An arginine on a helix of the target, the small subunit of bacterial 3-isopropylmalate dehydratase, plays a double part at this site. Its charged tip pairs with a glutamate of the starting 69-residue minibinder, while phenylalanines lie against its side chain. All structures and binding outcomes here come from computation, not measurement.

Target sequence: MAKCWKFGDNISTDEIIPVQYMVVVDPRELGTHIMENVRPGFAGQFQTGDIIVAGENYGYGSSREHAVWALKGAGTSAVIARSYARIFYRNALNIGLPAIICPEAVDGIEEGDSVEVDLEKGTIHHLTKGVTYSFPLFPSFLREIMENGGLIETLNAMDLKKRID

Starting binder sequence: GENELEVFYDEENKRYEIEFGDFFFFLPGKLSPNLEKFKKEIKRLLEESSGSEDEIADILFRFMKSLKQ

Co-folded model of the target and the binder:
Amino acid sequence: MAKCWKFGDNISTDEIIPVQYMVVVDPRELGTHIMENVRPGFAGQFQTGDIIVAGENYGYGSSREHAVWALKGAGTSAVIARSYARIFYRNALNIGLPAIICPEAVDGIEEGDSVEVDLEKGTIHHLTKGVTYSFPLFPSFLREIMENGGLIETLNAMDLKKRID
Amino acid sequence: GENELEVFYDEENKRYEIEFGDFFFFLPGKLSPNLEKFKKEIKRLLEESSGSEDEIADILFRFMKSLKQ
């Protein structure tokens, strides 16, 4: 079961991953520092499969991919927010990190709640409160990218499928 | 249609930024010396396509595979 960690509006890329880690190339190392200036010790509590819940304009600031790689390296299964900065949204989806827009889920989910996200159905099952939220389905090409773990992985999977057939 | 294939190469991030209507991709890699040739071929395929999401995605994925060679 995925545990939810709730943040507010206008969380910048520098808040997601402090600028001092821009020299780090390993996503797993980046992941050990997520949100550390906003919530000290957070990365140590965050577990693989957990979900970030946030408000408006998540990921504004830099166009650099470090923020999305840090979240992926920490094992984030999805982000659920009211809205995203455009470049963060595109960077996240491109590397297979679901960036879900669902204001009702943001309103209903509290820190520590358990949810199950179904990208094929476009639903978030809020286990703690026994409700289900809906969000618009991602287009099939984006769902494929998320299923394969990123664009590069998707292109490589096409090669493997061709070879097996 | 009204959609046009747009390809920009970001030298700072060493990646292509590819757009066609609602489709978008960031593809890491070196700038291909054959970019304009591949763009012409893909533009033709996109113009001839049914316009379905699946067909457009397939054409664009094939384009990106060509850029990686």

That arginine is R90. The binder's second strand meets target E65, R86, R90 and N91, while its third strand and second helix cover a hydrophobic patch that includes target F141, I145, L151 and L155. Every edit is to the binder, and each design is built on and compared with the current lead, initially the starting sequence.

## Design 1: Along the second helix

E53N, D54T and A57G alter the second helix, where E53 rests on target P139, both acids hydrogen-bond to target S140, and A57 grazes target F141. Computed binding goes down sharply. N53 makes no lasting contact, T54 only brushes S140, and binder K65 leaves target L155. Lost hydrogen bonds and a glycine-loosened helix may both contribute.

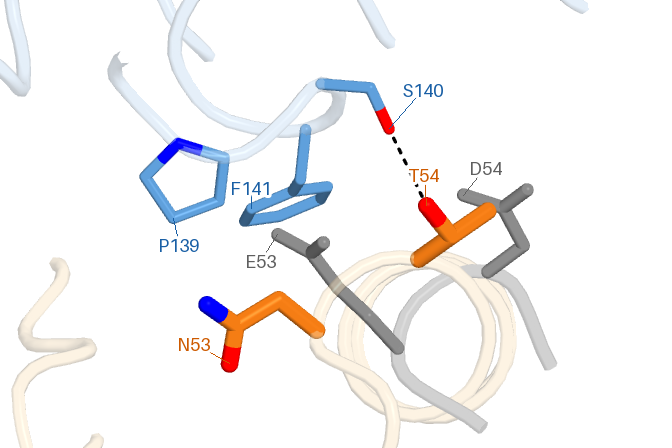
E53N and D54T near target P139, S140 and F141, with old side chains gray, new ones orange and target residues blue. Throughout, dashed lines are the polar contacts of just the one model drawn; the description keeps to bonds found in a majority of the models.

## Design 2: Neighboring phenylalanines

On the third strand, F24 lies against target R90, L93 and L142, and F25 against target F141, I145 and L151. Replacing them through F24A and F25N, alongside E53D near target S140, is predicted to be very harmful. No reliable complex emerges, plausibly because alanine and asparagine cannot cover so much hydrophobic surface.

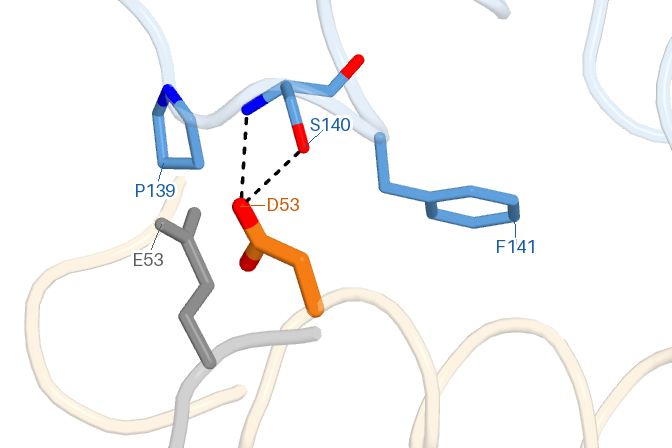
E53D beside target P139, S140 and F141.

## Design 3: Charged strand residues

R15 forms a salt bridge with target E65 and a hydrogen bond with target N91, E19 pairs with target R86 and R90, and L27 touches target L151. With R15K, E19A and L27A, the design ranks far worse, and its placement is uncertain. Alanine cannot form salt bridges or match leucine's reach, though neither loss is tested alone.

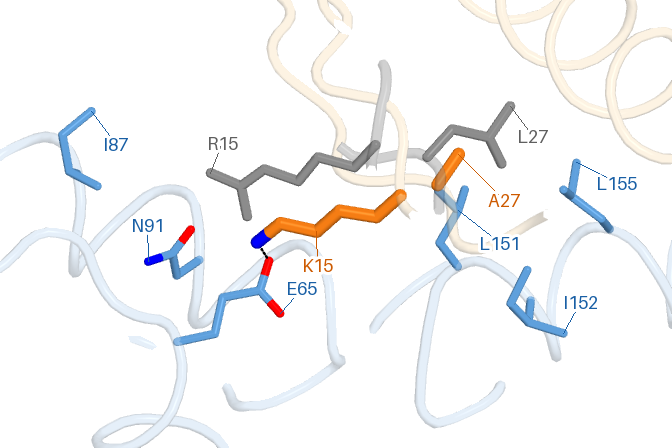
R15K and L27A with target E65, N91 and L151.

## Design 4: Tyrosines in the helix

E12A changes a loop residue that skims target R64, E53Y replaces the partner of target S140, and F61Y adds a hydroxyl to a ring nestled among target L151, T154, L155 and M158. Computed binding falls steeply, leaving no trustworthy model of the complex. Burying a hydroxyl among mostly nonpolar neighbors could be part of the cost.

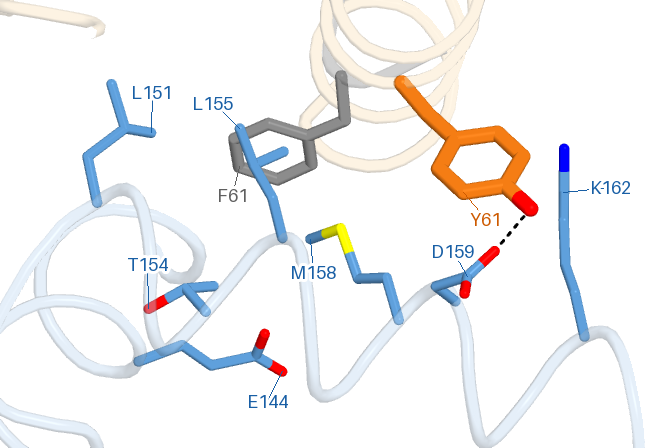
F61Y among target L151, T154, L155 and M158.

## Design 5: Reshaping the third strand

F23L, F24Y and L27I vary side chains that meet, respectively, target F141, the target's R90/L93/L142 surface and target L151. Together they are predicted to be strongly harmful, and the binder finds no convincing position. These edits are chemically mild, so the strand's fit may depend on shape as well as hydrophobicity.

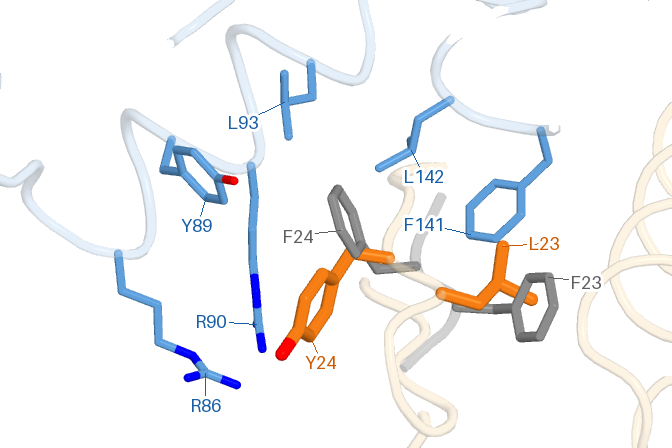
F24Y and F23L near target R90, L93, F141 and L142.

## Design 6: An acid on the strand

F24D puts a charge where a ring met target R90, L93 and L142. F25I removes the ring beside target F141 and I145, and E53L removes the acid at target S140. The design ranks much worse and cannot be placed with confidence. Aspartate might attract R90, but would suit the leucines poorly.

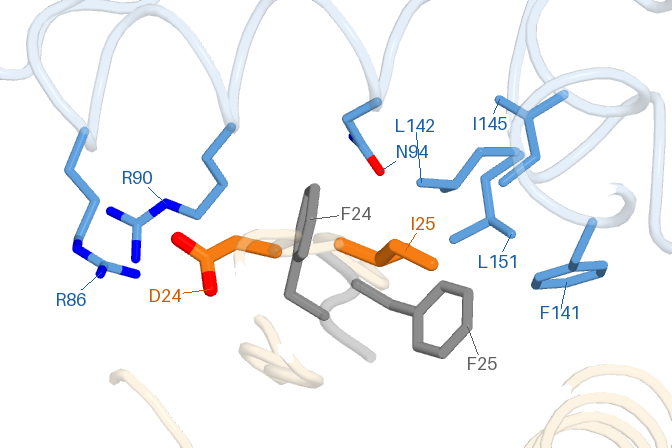
F25I and F24D with target R90, F141, L142 and I145.

## Design 7: Amides and glycine

R15Q, D22N and E53G each remove a charge, from residues touching target E65 and N91, F141 (faintly), and P139 and S140, respectively. Computed binding drops a long way. None of the replacements holds a contact. Binder E19 also loses target R90, and binder F26 loses target I87 and N91, suggesting that the disturbance spreads across the sheet.

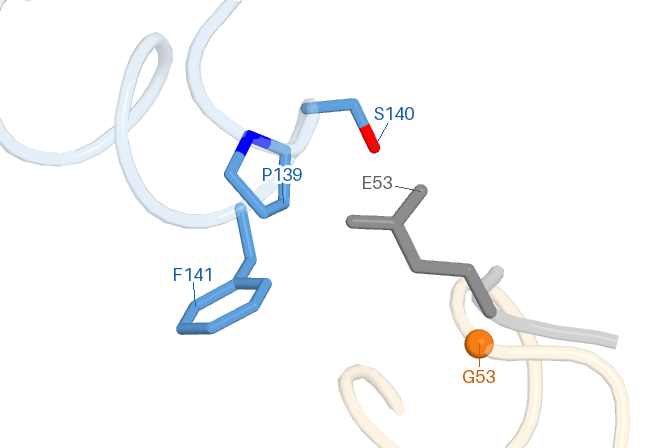
E53G near target P139, S140 and F141.

## Design 8: Serine, leucine and lysine

E12S alters the loop near target R64, F25L shrinks the residue against target F141, I145 and L151, and E53K reverses the charge beside target S140. The combination is predicted to be very harmful, with no dependable binding geometry. Leucine may underfill the ring's space, but the other edits cloud that reading.

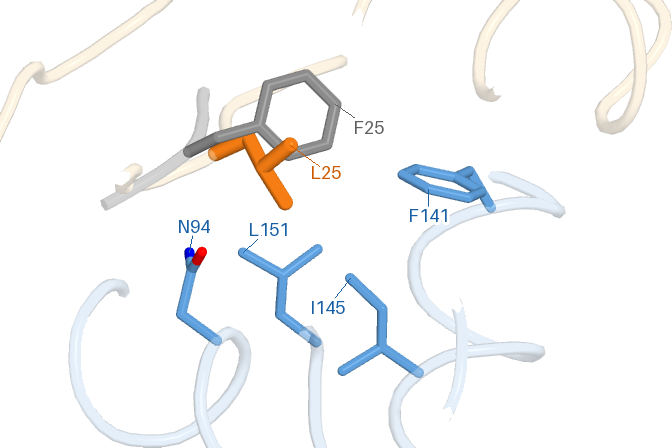
F25L facing target F141, I145 and L151.

## Design 9: Polar groups around the arginine

F24Q and F26D replace the rings flanking target R90; F26 also touches target I87, N91 and N94, and hydrogen-bonds to N94 through the backbone. K68V changes a residue grazing target I152 and L155. This design ranks worse. D26 gains a salt bridge with R90, but Q24 only skims R86 and R90, V68 disengages, and binder R15 loses its bond to N91. The new charge pair apparently cannot repay the lost packing.

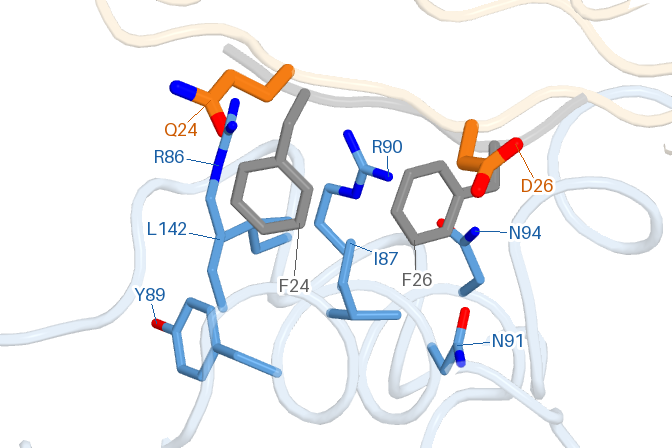
F26D and F24Q around target R86, R90, N91 and N94.

## Design 10: Moving aromatic bulk

F26L removes the ring by target I87, R90, N91 and N94, E53T shortens the partner of target S140, and M64F adds a ring where methionine met target L151 and L155. Computed binding goes down. L26 keeps the backbone bond and all its neighbors except I87, whereas T53 detaches and F64 retains only L155. The helix edits may therefore carry the cost.

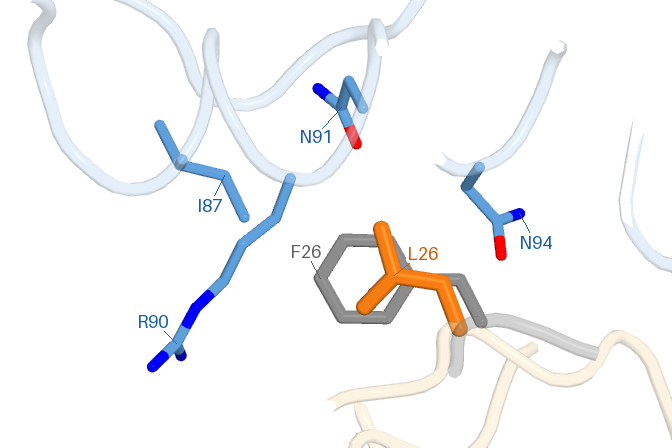
F26L beside target I87, R90, N91 and N94.

## Design 11: Lysine and aspartates

R15K changes the residue bridging target E65 and N91, F23D replaces a ring against target F141, and E53D shortens the acid at target S140. The result ranks far worse, with no credible docked arrangement. Lysine keeps the charge but lacks arginine's spread of hydrogen-bond donors, and aspartate is probably a poor neighbor for F141.

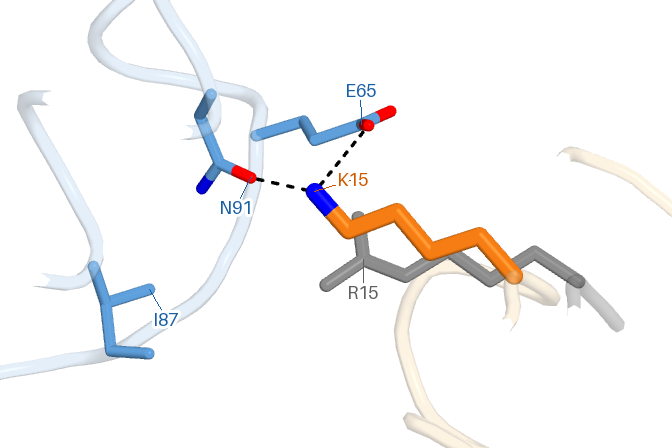
R15K near target E65, I87 and N91.

## Design 12: Proline, tryptophan and methionine

D22P alters a loop residue brushing target F141, F24W enlarges the ring at target R90, L93 and L142, and F61M replaces the ring at target L151, T154, L155 and M158. Computed binding goes down markedly. P22 makes no stable contact, W24 misses L142, and M61 exchanges L151 for target I145. Proline might distort the loop leading into the strand, shifting the tryptophan.

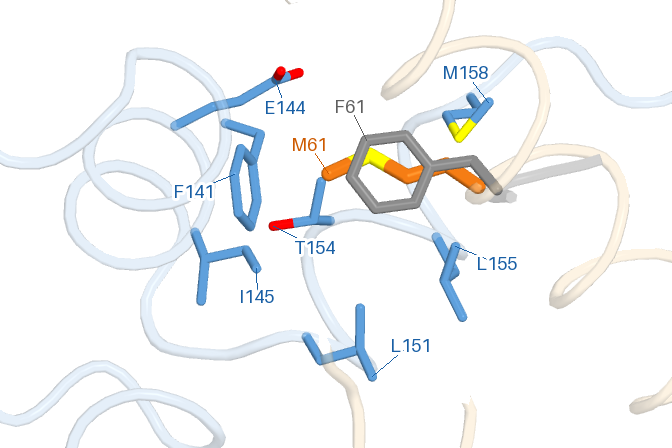
F61M among target I145, L151, T154, L155 and M158.

## Design 13: Glutamine and tyrosines

E12Q neutralizes the acid near target R64, while F24Y and E53Y put tyrosines at the contacts with target L93 and S140, respectively. The set is predicted to be highly harmful, and the binding mode is unresolved. Both tyrosines have appeared in earlier poorly ranked designs, but never alone, so the cause remains open.

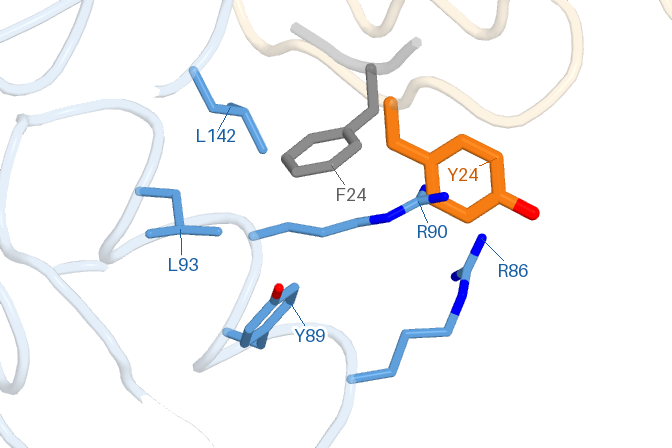
F24Y, laid onto the earlier design's pose, near target R90, L93 and L142.

## Design 14: Resizing the rings

F24W and F26L enlarge one ring and remove the other on either side of target R90, while D54K replaces an acid hydrogen-bonded to target S140. Computed binding goes up, and this becomes the current lead, carrying all three edits forward.

W24 touches target R90, L93 and L142, L26 keeps target R90, N91 and N94 along with the backbone bond, and K54 has no persistent partner. Tryptophan's broader face may cover the site better, although the contacts alone do not explain the gain. F24W and F26L each appeared in a design that ranked worse, so their companions evidently matter.

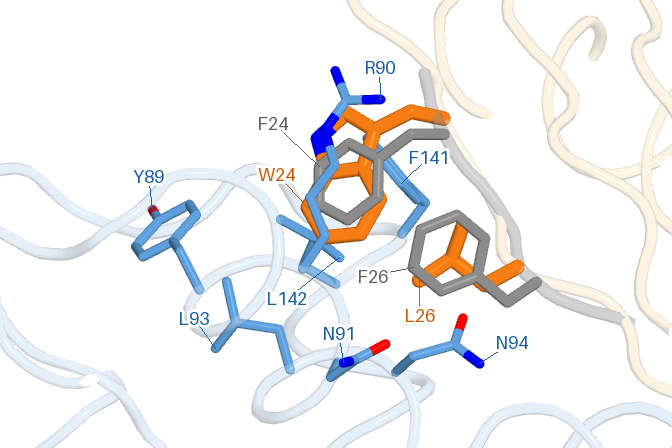
F26L and F24W around target R90, N91, L93, N94 and L142.

## Design 15: Branched side chains

N13T changes a loop residue hydrogen-bonded to target S63, P28V a strand residue against target I152, and M64I a helix residue touching target L151 and L155. The design ranks far worse than the current lead.

T13 merely grazes S63 and target I87, V28 loses I152, and I64 loses L151. Binder L26 also leaves target N91, and binder F61 and K65 leave L155. New contacts, including a salt bridge from binder E17 to target R90, seem unable to offset the loosened hydrophobic patch.

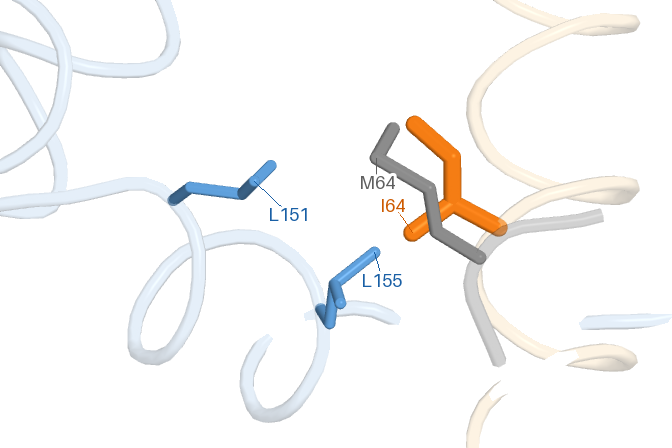
M64I beside target L151 and L155.

## Design 16: Histidine, valine and methionine

S32H changes a loop residue with no regular target contact, A57V enlarges a helix residue skimming target F141, and K68M replaces a lysine that just reaches target I152. The edits are predicted to be helpful, and this design becomes the current lead.

V57 now rests against F141 and M68 against target L155, while H32 stays unengaged. Binder I42 gains target I164, though binder F61 loses target L151. Added nonpolar surface at the interface's margins is a likely reason, but no edit is isolated.

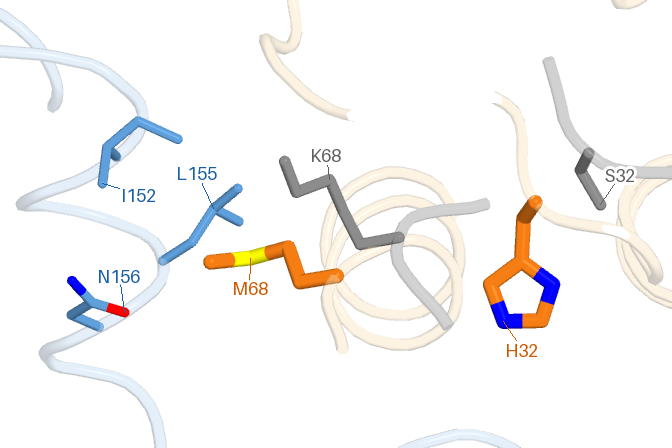
K68M and S32H, with target I152, L155 and N156.

## What the target favors

Design 16 is the best overall, ranking better than the start with a confidently predicted interface. It carries F24W, F26L, S32H, D54K, A57V and K68M.

Final binder sequence: GENELEVFYDEENKRYEIEFGDFWFLLPGKLHPNLEKFKKEIKRLLEESSGSEKEIVDILFRFMKSLMQ

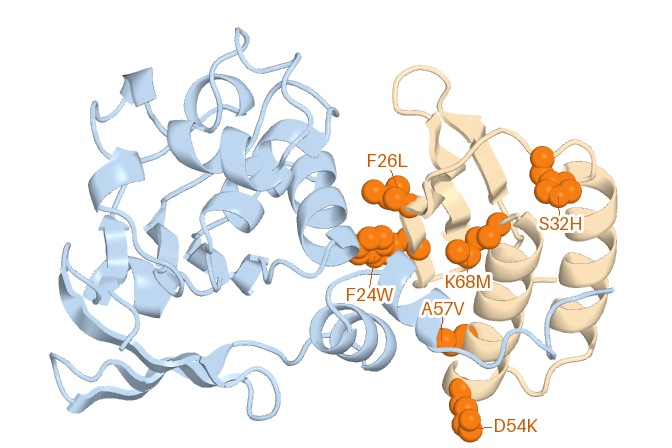
The final complex, with the target pale blue, the binder pale orange and side chains that differ from the start as orange spheres.

The predictions favor a hydrophobic third strand: F23 and F25 against target F141, a large aromatic such as W24 over target R90, L93 and L142, and L27 and P28 at target L151 and I152. Position 26 accepts leucine, which preserves the backbone bond to target N94. Binder V57, F61, M64 and M68 extend the nonpolar cover from target F141 to L155 and M158.

Around this core, the predictions favor binder R15 for target E65 and N91, binder E19 for target R86 and R90, and hydrogen bonds from binder N13 to target S63 and binder E53 to target S140. Every design that changes E53 ranks worse, whereas D54 can be replaced.

Because edits always come in groups, these preferences are inferences. They argue against small or polar residues at binder positions 23 to 25, against tyrosine at 24 or 61, and against giving up hydrophobic packing for another salt bridge to target R90.